# Designing a minibinder for RecX

The target is the regulatory protein RecX from Bacteroidales, possibly a single domain of it.

Target sequence: MTEPELLNRMAALCSGSEHCIQDIQKKMASADLPPEAKERIIARLLQEKFIDEERFCRSFVRDKIRFNKWGRVKVGYELRRRNIPYSCYADALEGFDMEEYRAILSGLLREKKRSVRGKDQREVFYKLLRFAAGRGFESGETIRCLKELDIETDDYEENTD

Starting binder: MSDEDEEIREFLLEVAEEFRADDGDGDDDLIKAIVAEFFKDVREYLASNSKDSRRRRRRRRRR

Modelled complex:
Amino acid sequence: MTEPELLNRMAALCSGSEHCIQDIQKKMASADLPPEAKERIIARLLQEKFIDEERFCRSFVRDKIRFNKWGRVKVGYELRRRNIPYSCYADALEGFDMEEYRAILSGLLREKKRSVRGKDQREVFYKLLRFAAGRGFESGETIRCLKELDIETDDYEENTD
Amino acid sequence: MSDEDEEIREFLLEVAEEFRADDGDGDDDLIKAIVAEFFKDVREYLASNSKDSRRRRRRRRRR
Repeated sequence: MTEPELLNRMAALCSGSEHCIQDIQKKMASADLPPEAKERIIARLLQEKFIDEERFCRSFVRDKIRFNKWGRVKVGYELRRRNIPYSCYADALEGFDMEEYRAILSGLLREKKRSVRGKDQREVFYKLLRFAAGRGFESGETIRCLKELDIETDDYEENTD
Repeated sequence: MSDEDEEIREFLLEVAEEFRADDGDGDDDLIKAIVAEFFKDVREYLASNSKDSRRRRRRRRRR
């Protein structure tokens, strides 16, 4: 496969959906071309805006939080793994609406609580914290939401004055 | 080590494995930092919650 043929194939992939640089590098890994040719292909895809990592990040952050219900820790980890620097996704990640973000987390915890079983509130707390951690939500945000749902490690009796 | 500390350690290890489960390179230093931060937060919450329980009992007795 020649360099122009590989470029055309990669451009076609990028036209179908957003890709980051690492995605395209992996797609080209088995091609029998020197590294310099693959680097030229990446440079051309960037120049022609077939790849735009800020655009990729905006879509990635939005889709993973809103539709996959991922927390920001997991989203950031997945972007970092793709060799995308923080400066490229910072605005999308840190600027995500916190009211919406907390509503997503609270909704997940409320639903999960319906199926979680434990011998006491401490065990329920840990199971819910584990669940949220696995979806990439910050422990501080999760603990805040759990307190709002009246789930704590120690019993707390309601008092009215 | 208490039973609570062991449970915390076990679920933090599961979180680390979940973040590491992929086809390619994991970022071990980044995973360690994430796990360390979660562990720190859980310890602080447990310490604070124990103090809060003691304060709540004293407030109830005053009423």

All structures and outcomes here come from computed models of the interface, and none from measurement.

## Step 1: D41S

Q: The model cannot place the starting binder reliably, so its Asp41, in helix 2, has no known partners. What does the replacement D41S do?

A: The variant is less likely to bind, by the model. Serine is shorter and uncharged, but with placement still uncertain, no contact explains the decline. The starting design remains the incumbent, the best so far.

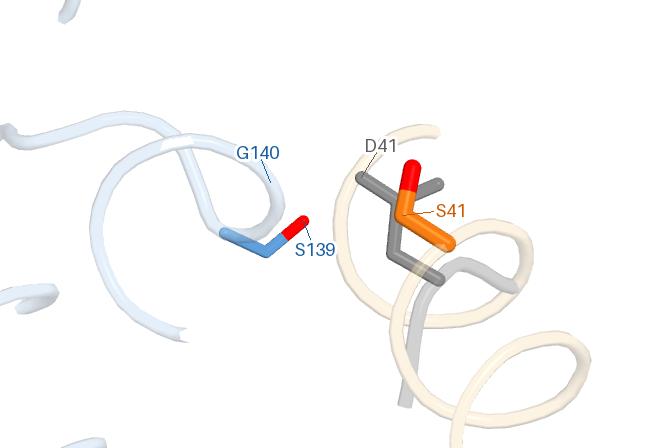
D41S near the target's Ser139 and Gly140, with the old side chain gray, the new one orange and target residues blue. Dashes in these pictures mark polar contacts in a single prediction; the text follows the consensus of the predictions, so the two can differ.

## Step 2: Y45N and S53K

Q: Tyr45 in binder helix 2 and Ser53 in helix 3 have no established contacts. How do Y45N and S53K fare together?

A: They are predicted to diminish binding and are dropped. An aromatic ring goes and a positive charge arrives, but without a dependable structure neither can be blamed.

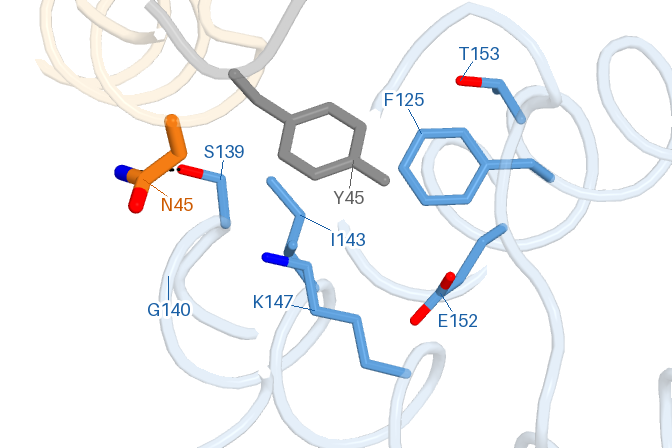
Y45N with target residues including Phe125, Ile143, Lys147 and Thr153.

## Step 3: D25Q

Q: Asp25, in a binder loop, also lacks known partners. What follows from D25Q?

A: Predicted binding is about the same, so the incumbent stays. The binder's position is still unresolved, and removing this charge alone appears to matter little.

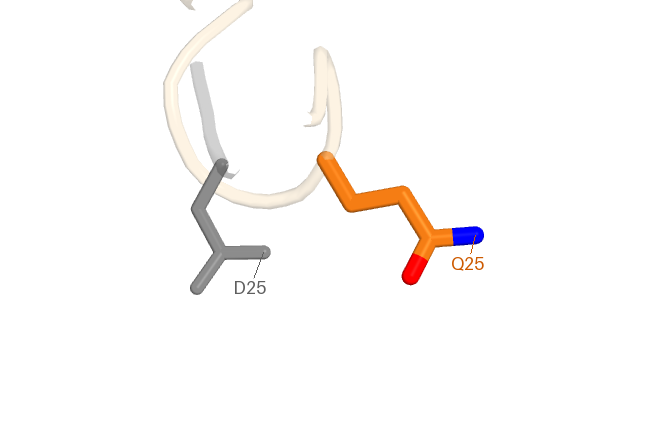
D25Q, with the old binder overlaid on the new pose and no target residue near enough to draw.

## Step 4: I31V and L46I

Q: I31V and L46I alter two hydrophobic residues of binder helix 2, neither with defined contacts. What is the effect?

A: By the model, the pair is less likely to bind and is set aside. Both new side chains are β-branched, and valine in particular suits helices poorly, but the uncertain complex offers no firm explanation.

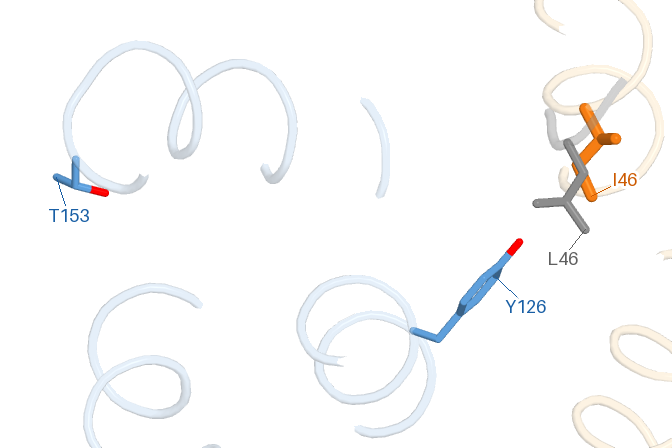
L46I beside the target's Tyr126 and Thr153.

## Step 5: R60P

Q: Arg60 lies in the binder's arginine-rich tail, its partners unknown. What does R60P bring?

A: Essentially no change in predicted binding, and it is not kept. Pro60 makes no lasting contact with the target, which may be why it matters so little.

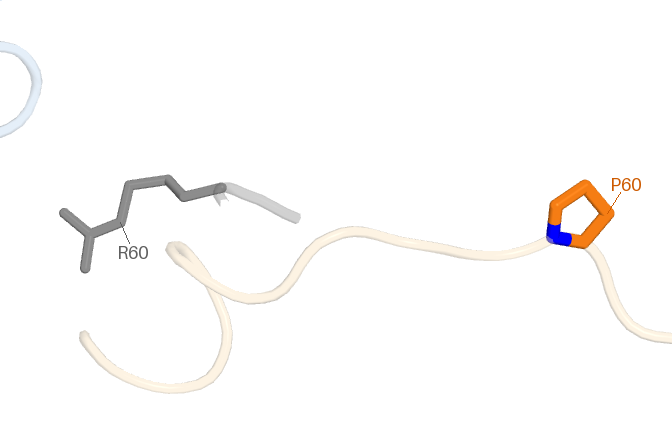
R60P, with the old binder overlaid on the new pose and no target residue in range.

## Step 6: D25W and Y45V

Q: The binder's loop residue Asp25 and helix 2 residue Tyr45 still have no assigned contacts. What comes of D25W with Y45V?

A: Predicted binding diminishes, and the incumbent holds. No trustworthy arrangement emerges to show why. As in step 2, Tyr45 is removed, but again alongside another replacement.

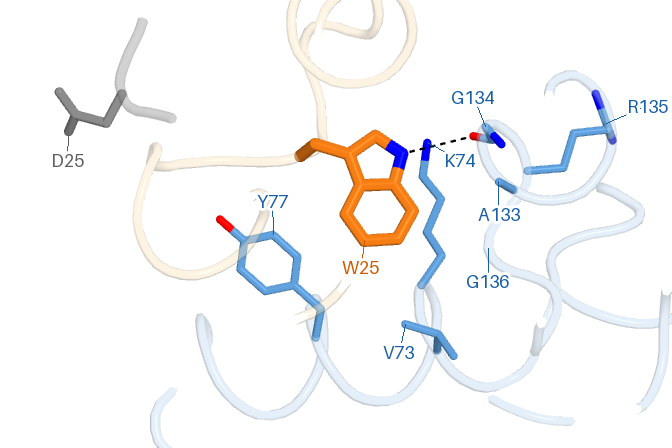
D25W, with the old binder overlaid on the new pose, near target residues including Val73, Lys74, Tyr77 and Gly134.

## Step 7: D23N and D25G

Q: Asp23 in binder helix 1 and Asp25 in the following loop have no known partners. How does the model respond to D23N with D25G?

A: This design is far more likely to bind, by the model, and becomes the incumbent. It now has a well-defined position. Asn23 packs against the target's Lys74 and Tyr77 and hydrogen-bonds to Lys74 and the backbone of Gly134, while Gly25 makes no persistent contact.

Unlike aspartate, asparagine can donate hydrogen bonds as well as accept them, which may suit a site offering both lysine and exposed backbone. Glycine may help the loop turn. Their contributions cannot be separated.

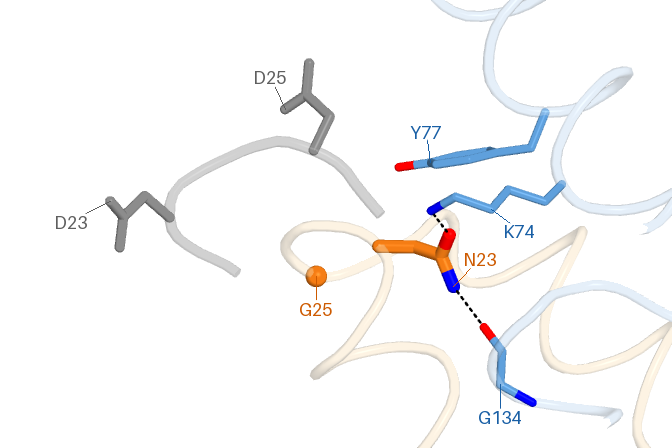
D23N and D25G, with the old binder overlaid on the new pose, beside the target's Lys74, Tyr77 and Gly134.

## Step 8: L30D and S50A

Q: Leu30 in binder helix 2 rests against the target's Tyr77, and the loop residue Ser50 grazes the target's Asp154. What do L30D and S50A do?

A: They are predicted to diminish binding, so neither is kept. Asp30 still meets Tyr77 and adds a salt bridge to the target's Arg80, and Ala50 still grazes Asp154. However, the binder's Gly26 loses its backbone hydrogen bond to Tyr77. A charge beside this aromatic ring may cost more than the salt bridge repays, though S50A could contribute.

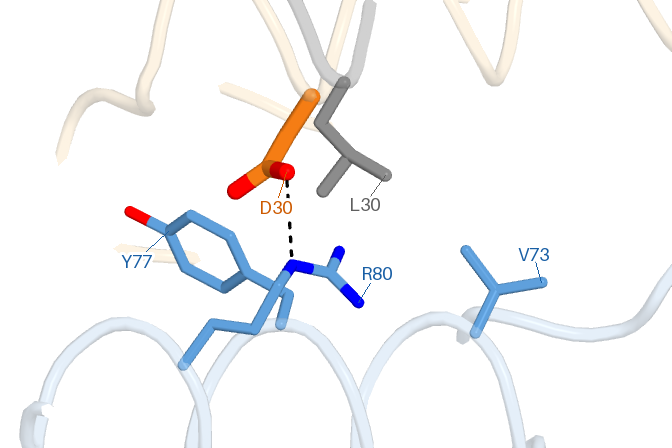
L30D with the target's Val73, Tyr77 and Arg80.

## Step 9: V42Y and N49V

Q: In binder helix 2, Val42 lightly touches the target's Tyr126, Leu129 and Ile143. Asn49 lies against the target's Glu152 and hydrogen-bonds to Thr153 and Asp154. What happens with V42Y and N49V?

A: The model finds the variant much less likely to bind and can no longer place it reliably. The incumbent stands. Tyrosine may be too bulky for position 42, and valine's side chain cannot make asparagine's hydrogen bonds.

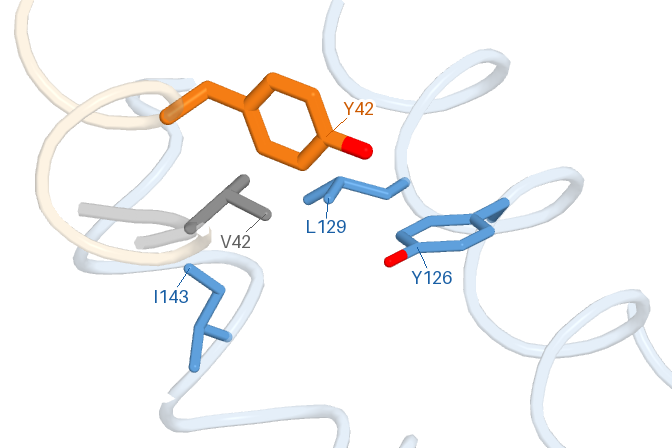
V42Y among the target's Tyr126, Leu129 and Ile143.

## Step 10: Y45L and N49Q

Q: The binder's Tyr45 packs against the target's Phe125, Ile143, Lys147 and Thr153, while Asn49 hydrogen-bonds to Thr153 and Asp154. How do Y45L and N49Q fare?

A: Predicted binding diminishes sharply, the docking becomes uncertain, and both are discarded. Leucine may not cover the surface that the ring spans, and glutamine's extra length may misplace the amide. Either or both could be responsible.

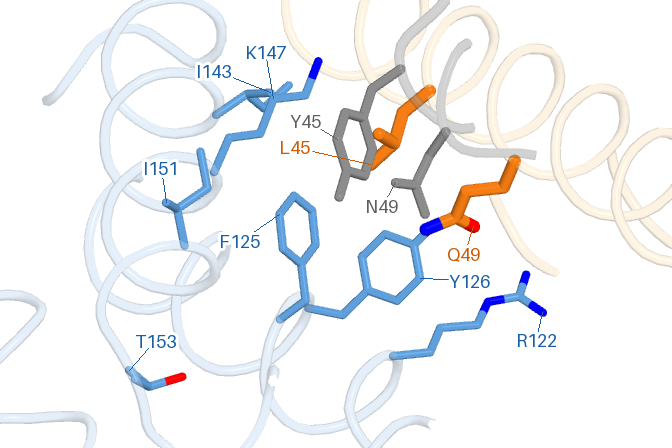
Y45L and N49Q with target residues including Phe125, Ile143, Lys147 and Thr153.

## Step 11: F11I and D41S

Q: Phe11 in binder helix 1 nestles against the target's Tyr126, Leu129 and Arg130. The binder's Asp41 hydrogen-bonds to the target's Ser139 and the backbone of Gly140. What is the result of F11I with D41S?

A: A far lower likelihood of binding, by the model, and no settled placement, so the incumbent remains. Isoleucine may fit poorly where the flat ring sits. Aspartate suits the start of a target helix, where backbone NH groups are exposed, and serine may substitute badly. D41S alone was also unfavorable in step 1, though in a design with no defined interface.

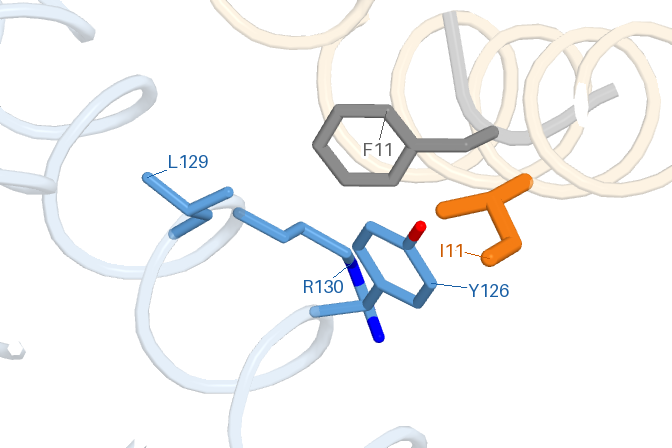
F11I against the target's Tyr126, Leu129 and Arg130.

## Step 12: F38T and N49V

Q: Phe38 in binder helix 2 contacts the target's Leu129, Ala133 and Ser139, and the binder's Asn49 engages Glu152, Thr153 and Asp154. What do F38T and N49V yield?

A: A design less likely to bind, by the model, which is not adopted. Thr38 retains only Ser139, and Val49 merely brushes the target's Gln121. The binder's Val15, Tyr45 and Leu46 gain contacts, but its Asp22 loses the target's Lys74 and Gly134, and Asn23 no longer packs against Lys74. Lost hydrophobic bulk and hydrogen bonds probably let the binder shift. Since N49V leaves a defined complex here, V42Y likely contributes to the larger drop in step 9.

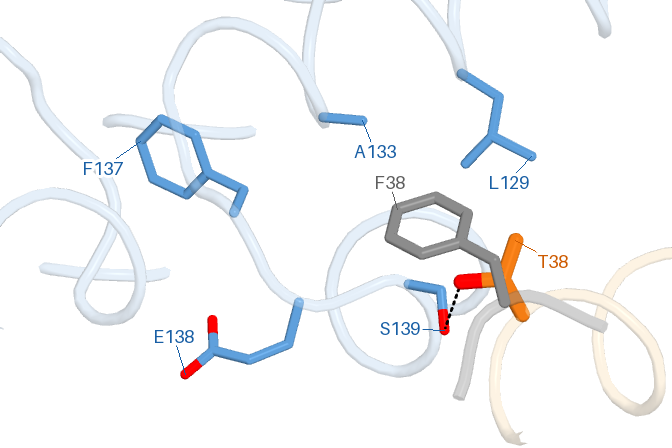
F38T with target residues including Leu129, Ala133 and Ser139.

## Step 13: F19Y and S50T

Q: Phe19 in binder helix 1 leans on the target's Tyr77, and the binder's Ser50 just reaches Asp154. What do F19Y and S50T change?

A: They are predicted to diminish binding greatly and are rejected. The complex loses its definition. Tyrosine's added hydroxyl may find no room or partner, but the contacts do not establish the cause.

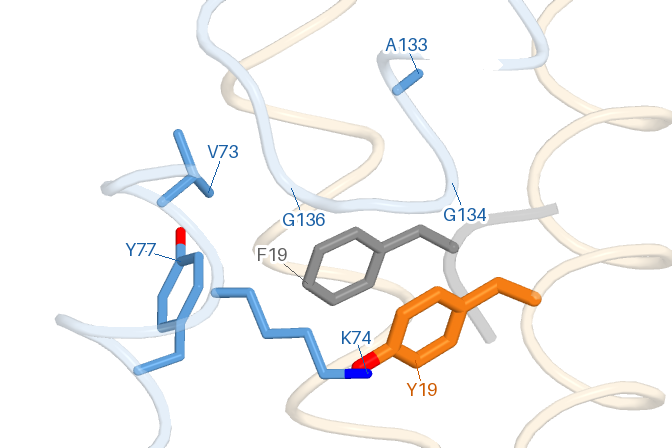
F19Y near target residues including Val73, Tyr77, Ala133 and Gly134.

## Step 14: F11L and F38W

Q: The binder's Phe11 touches the target's Tyr126, Leu129 and Arg130, and its Phe38 touches Leu129, Ala133 and Ser139. How does F11L with F38W compare?

A: It is less likely to bind, by the model, and the incumbent stays. Leu11 keeps the same partners. Trp38 keeps its own, adds the target's Glu138 and Thr142, and hydrogen-bonds to the Phe137 backbone, while the binder's Val42 now packs against Leu129. Yet the binder's Asp22 loses Lys74 and Gly134, and Asn23 loses its bond to Gly134. The larger ring may nudge helix 1 away, although F11L could also play a part.

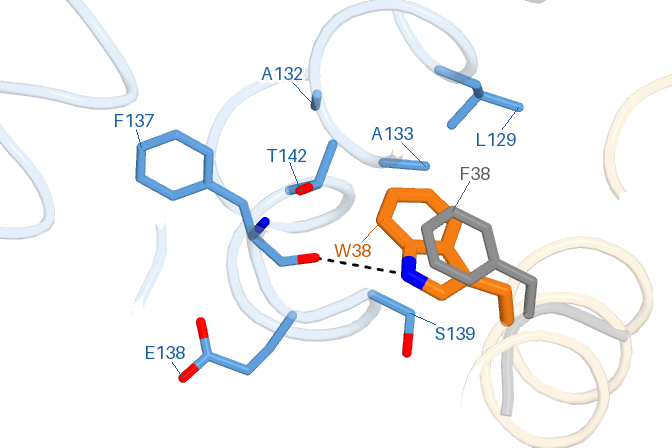
F38W with target residues including Leu129, Ala133, Phe137, Glu138, Ser139 and Thr142.

## Step 15: E17Q and D52R

Q: Neither Glu17 in binder helix 1 nor Asp52 in helix 3 touches the target consistently. What do E17Q and D52R do?

A: They are predicted to boost binding, and both enter the incumbent. Neither new residue makes a stable contact, and the binder's Arg56 loses a salt bridge to the target's Glu152, so contacts do not explain the gain. Perhaps a less negative binder better suits the acidic stretch around Glu152 and Asp154.

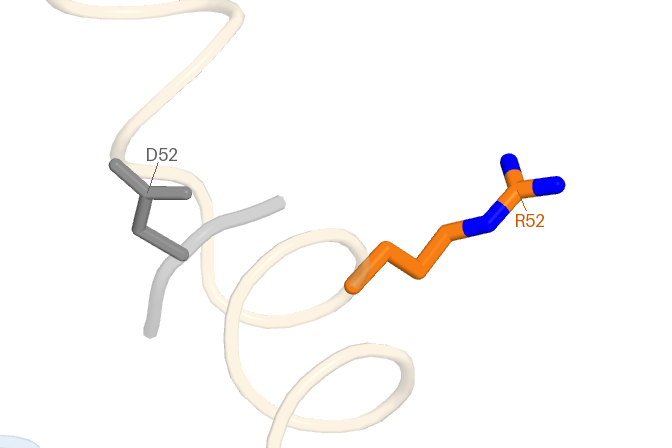
D52R, with the old binder overlaid on the new pose and no target residue close enough to show.

## Step 16: E7L and F19M

Q: In binder helix 1, Glu7 forms a salt bridge with the target's Arg122 and both packs against and hydrogen-bonds to Tyr126. Phe19 now only skims the target's Val73, Tyr77, Ala133, Gly134 and Gly136. What follows E7L with F19M?

A: The variant is far less likely to bind, by the model, with no reliable placement, and is dropped. Leucine can make neither of glutamate's polar interactions, a plausible cause. Still, step 13 also pairs the loss of Phe19 with a large decline, so that ring may matter more than its light contacts suggest.

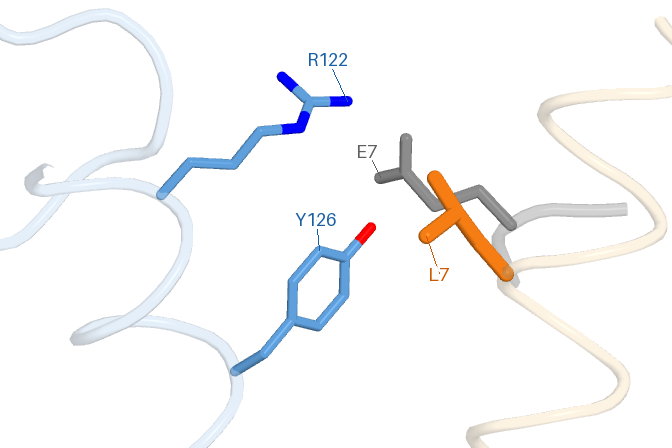
E7L beside the target's Arg122 and Tyr126, with the variant overlaid on the earlier pose.

## Step 17: D22E

Q: Asp22 in binder helix 1 packs against the target's Gly134, and its backbone hydrogen-bonds to Lys74. What does D22E do?

A: It is predicted to boost binding and joins the incumbent. Glu22 keeps the Gly134 contact, but the bond to Lys74 is no longer seen, so the contacts give no clear reason. Glutamate favors helices more than aspartate does and may steady helix 1 while retaining the charge.

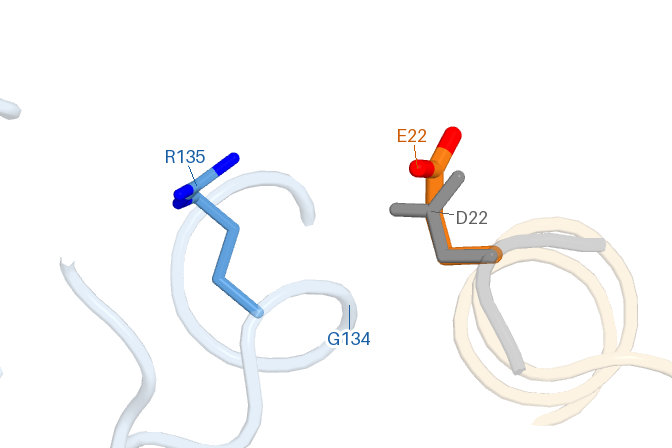
D22E next to the target's Gly134 and Arg135.

## The best design

Final binder: MSDEDEEIREFLLEVAQEFRAENGGGDDDLIKAIVAEFFKDVREYLASNSKRSRRRRRRRRRR

This design carries E17Q, D22E, D23N, D25G and D52R. By the model, it is far more likely to bind than the start, and its interface is predicted with confidence.

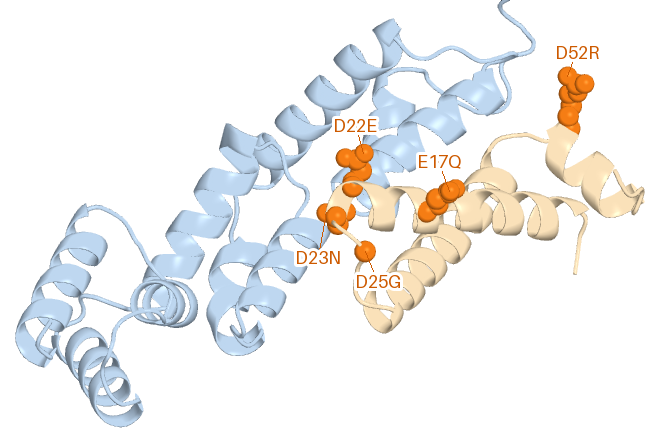
The final complex, with the target pale blue, the binder pale orange and side chains that differ from the start as orange spheres.

## What this target wants from a binder

The predictions favor a hydrophobic center presented by two binder helices. Phe11 and Phe38 flank the target's Leu129, Tyr45 covers the target's Phe125, Ile143 and Lys147, and Leu30 and Ile34 meet the target's Tyr77 and Val73, respectively.

Around that center, they favor acids facing the target's arginines: binder Glu7 with Arg122, Glu14 and Glu18 with Arg130, and Asp27 with Arg80. Short polar side chains supply hydrogen bonds: binder Asn23 to Lys74 and Gly134, Asp41 to Ser139 and Gly140, and Asn49 to Thr153. The predictions also favor glutamate at binder position 22, Gly25 alongside Asn23, and Gln17 together with Arg52, which lies against the target's Tyr156 in the final model.

They disfavor replacing the binder's aromatics at 11, 19, 38 and 45, adding bulk at 42, putting an acid at 30, or altering Glu7, Asp41 or Asn49, though most of this evidence comes from paired replacements. Extra local contacts do not appear to help when those near the target's Lys74, Tyr77 and Gly134 are lost along the way.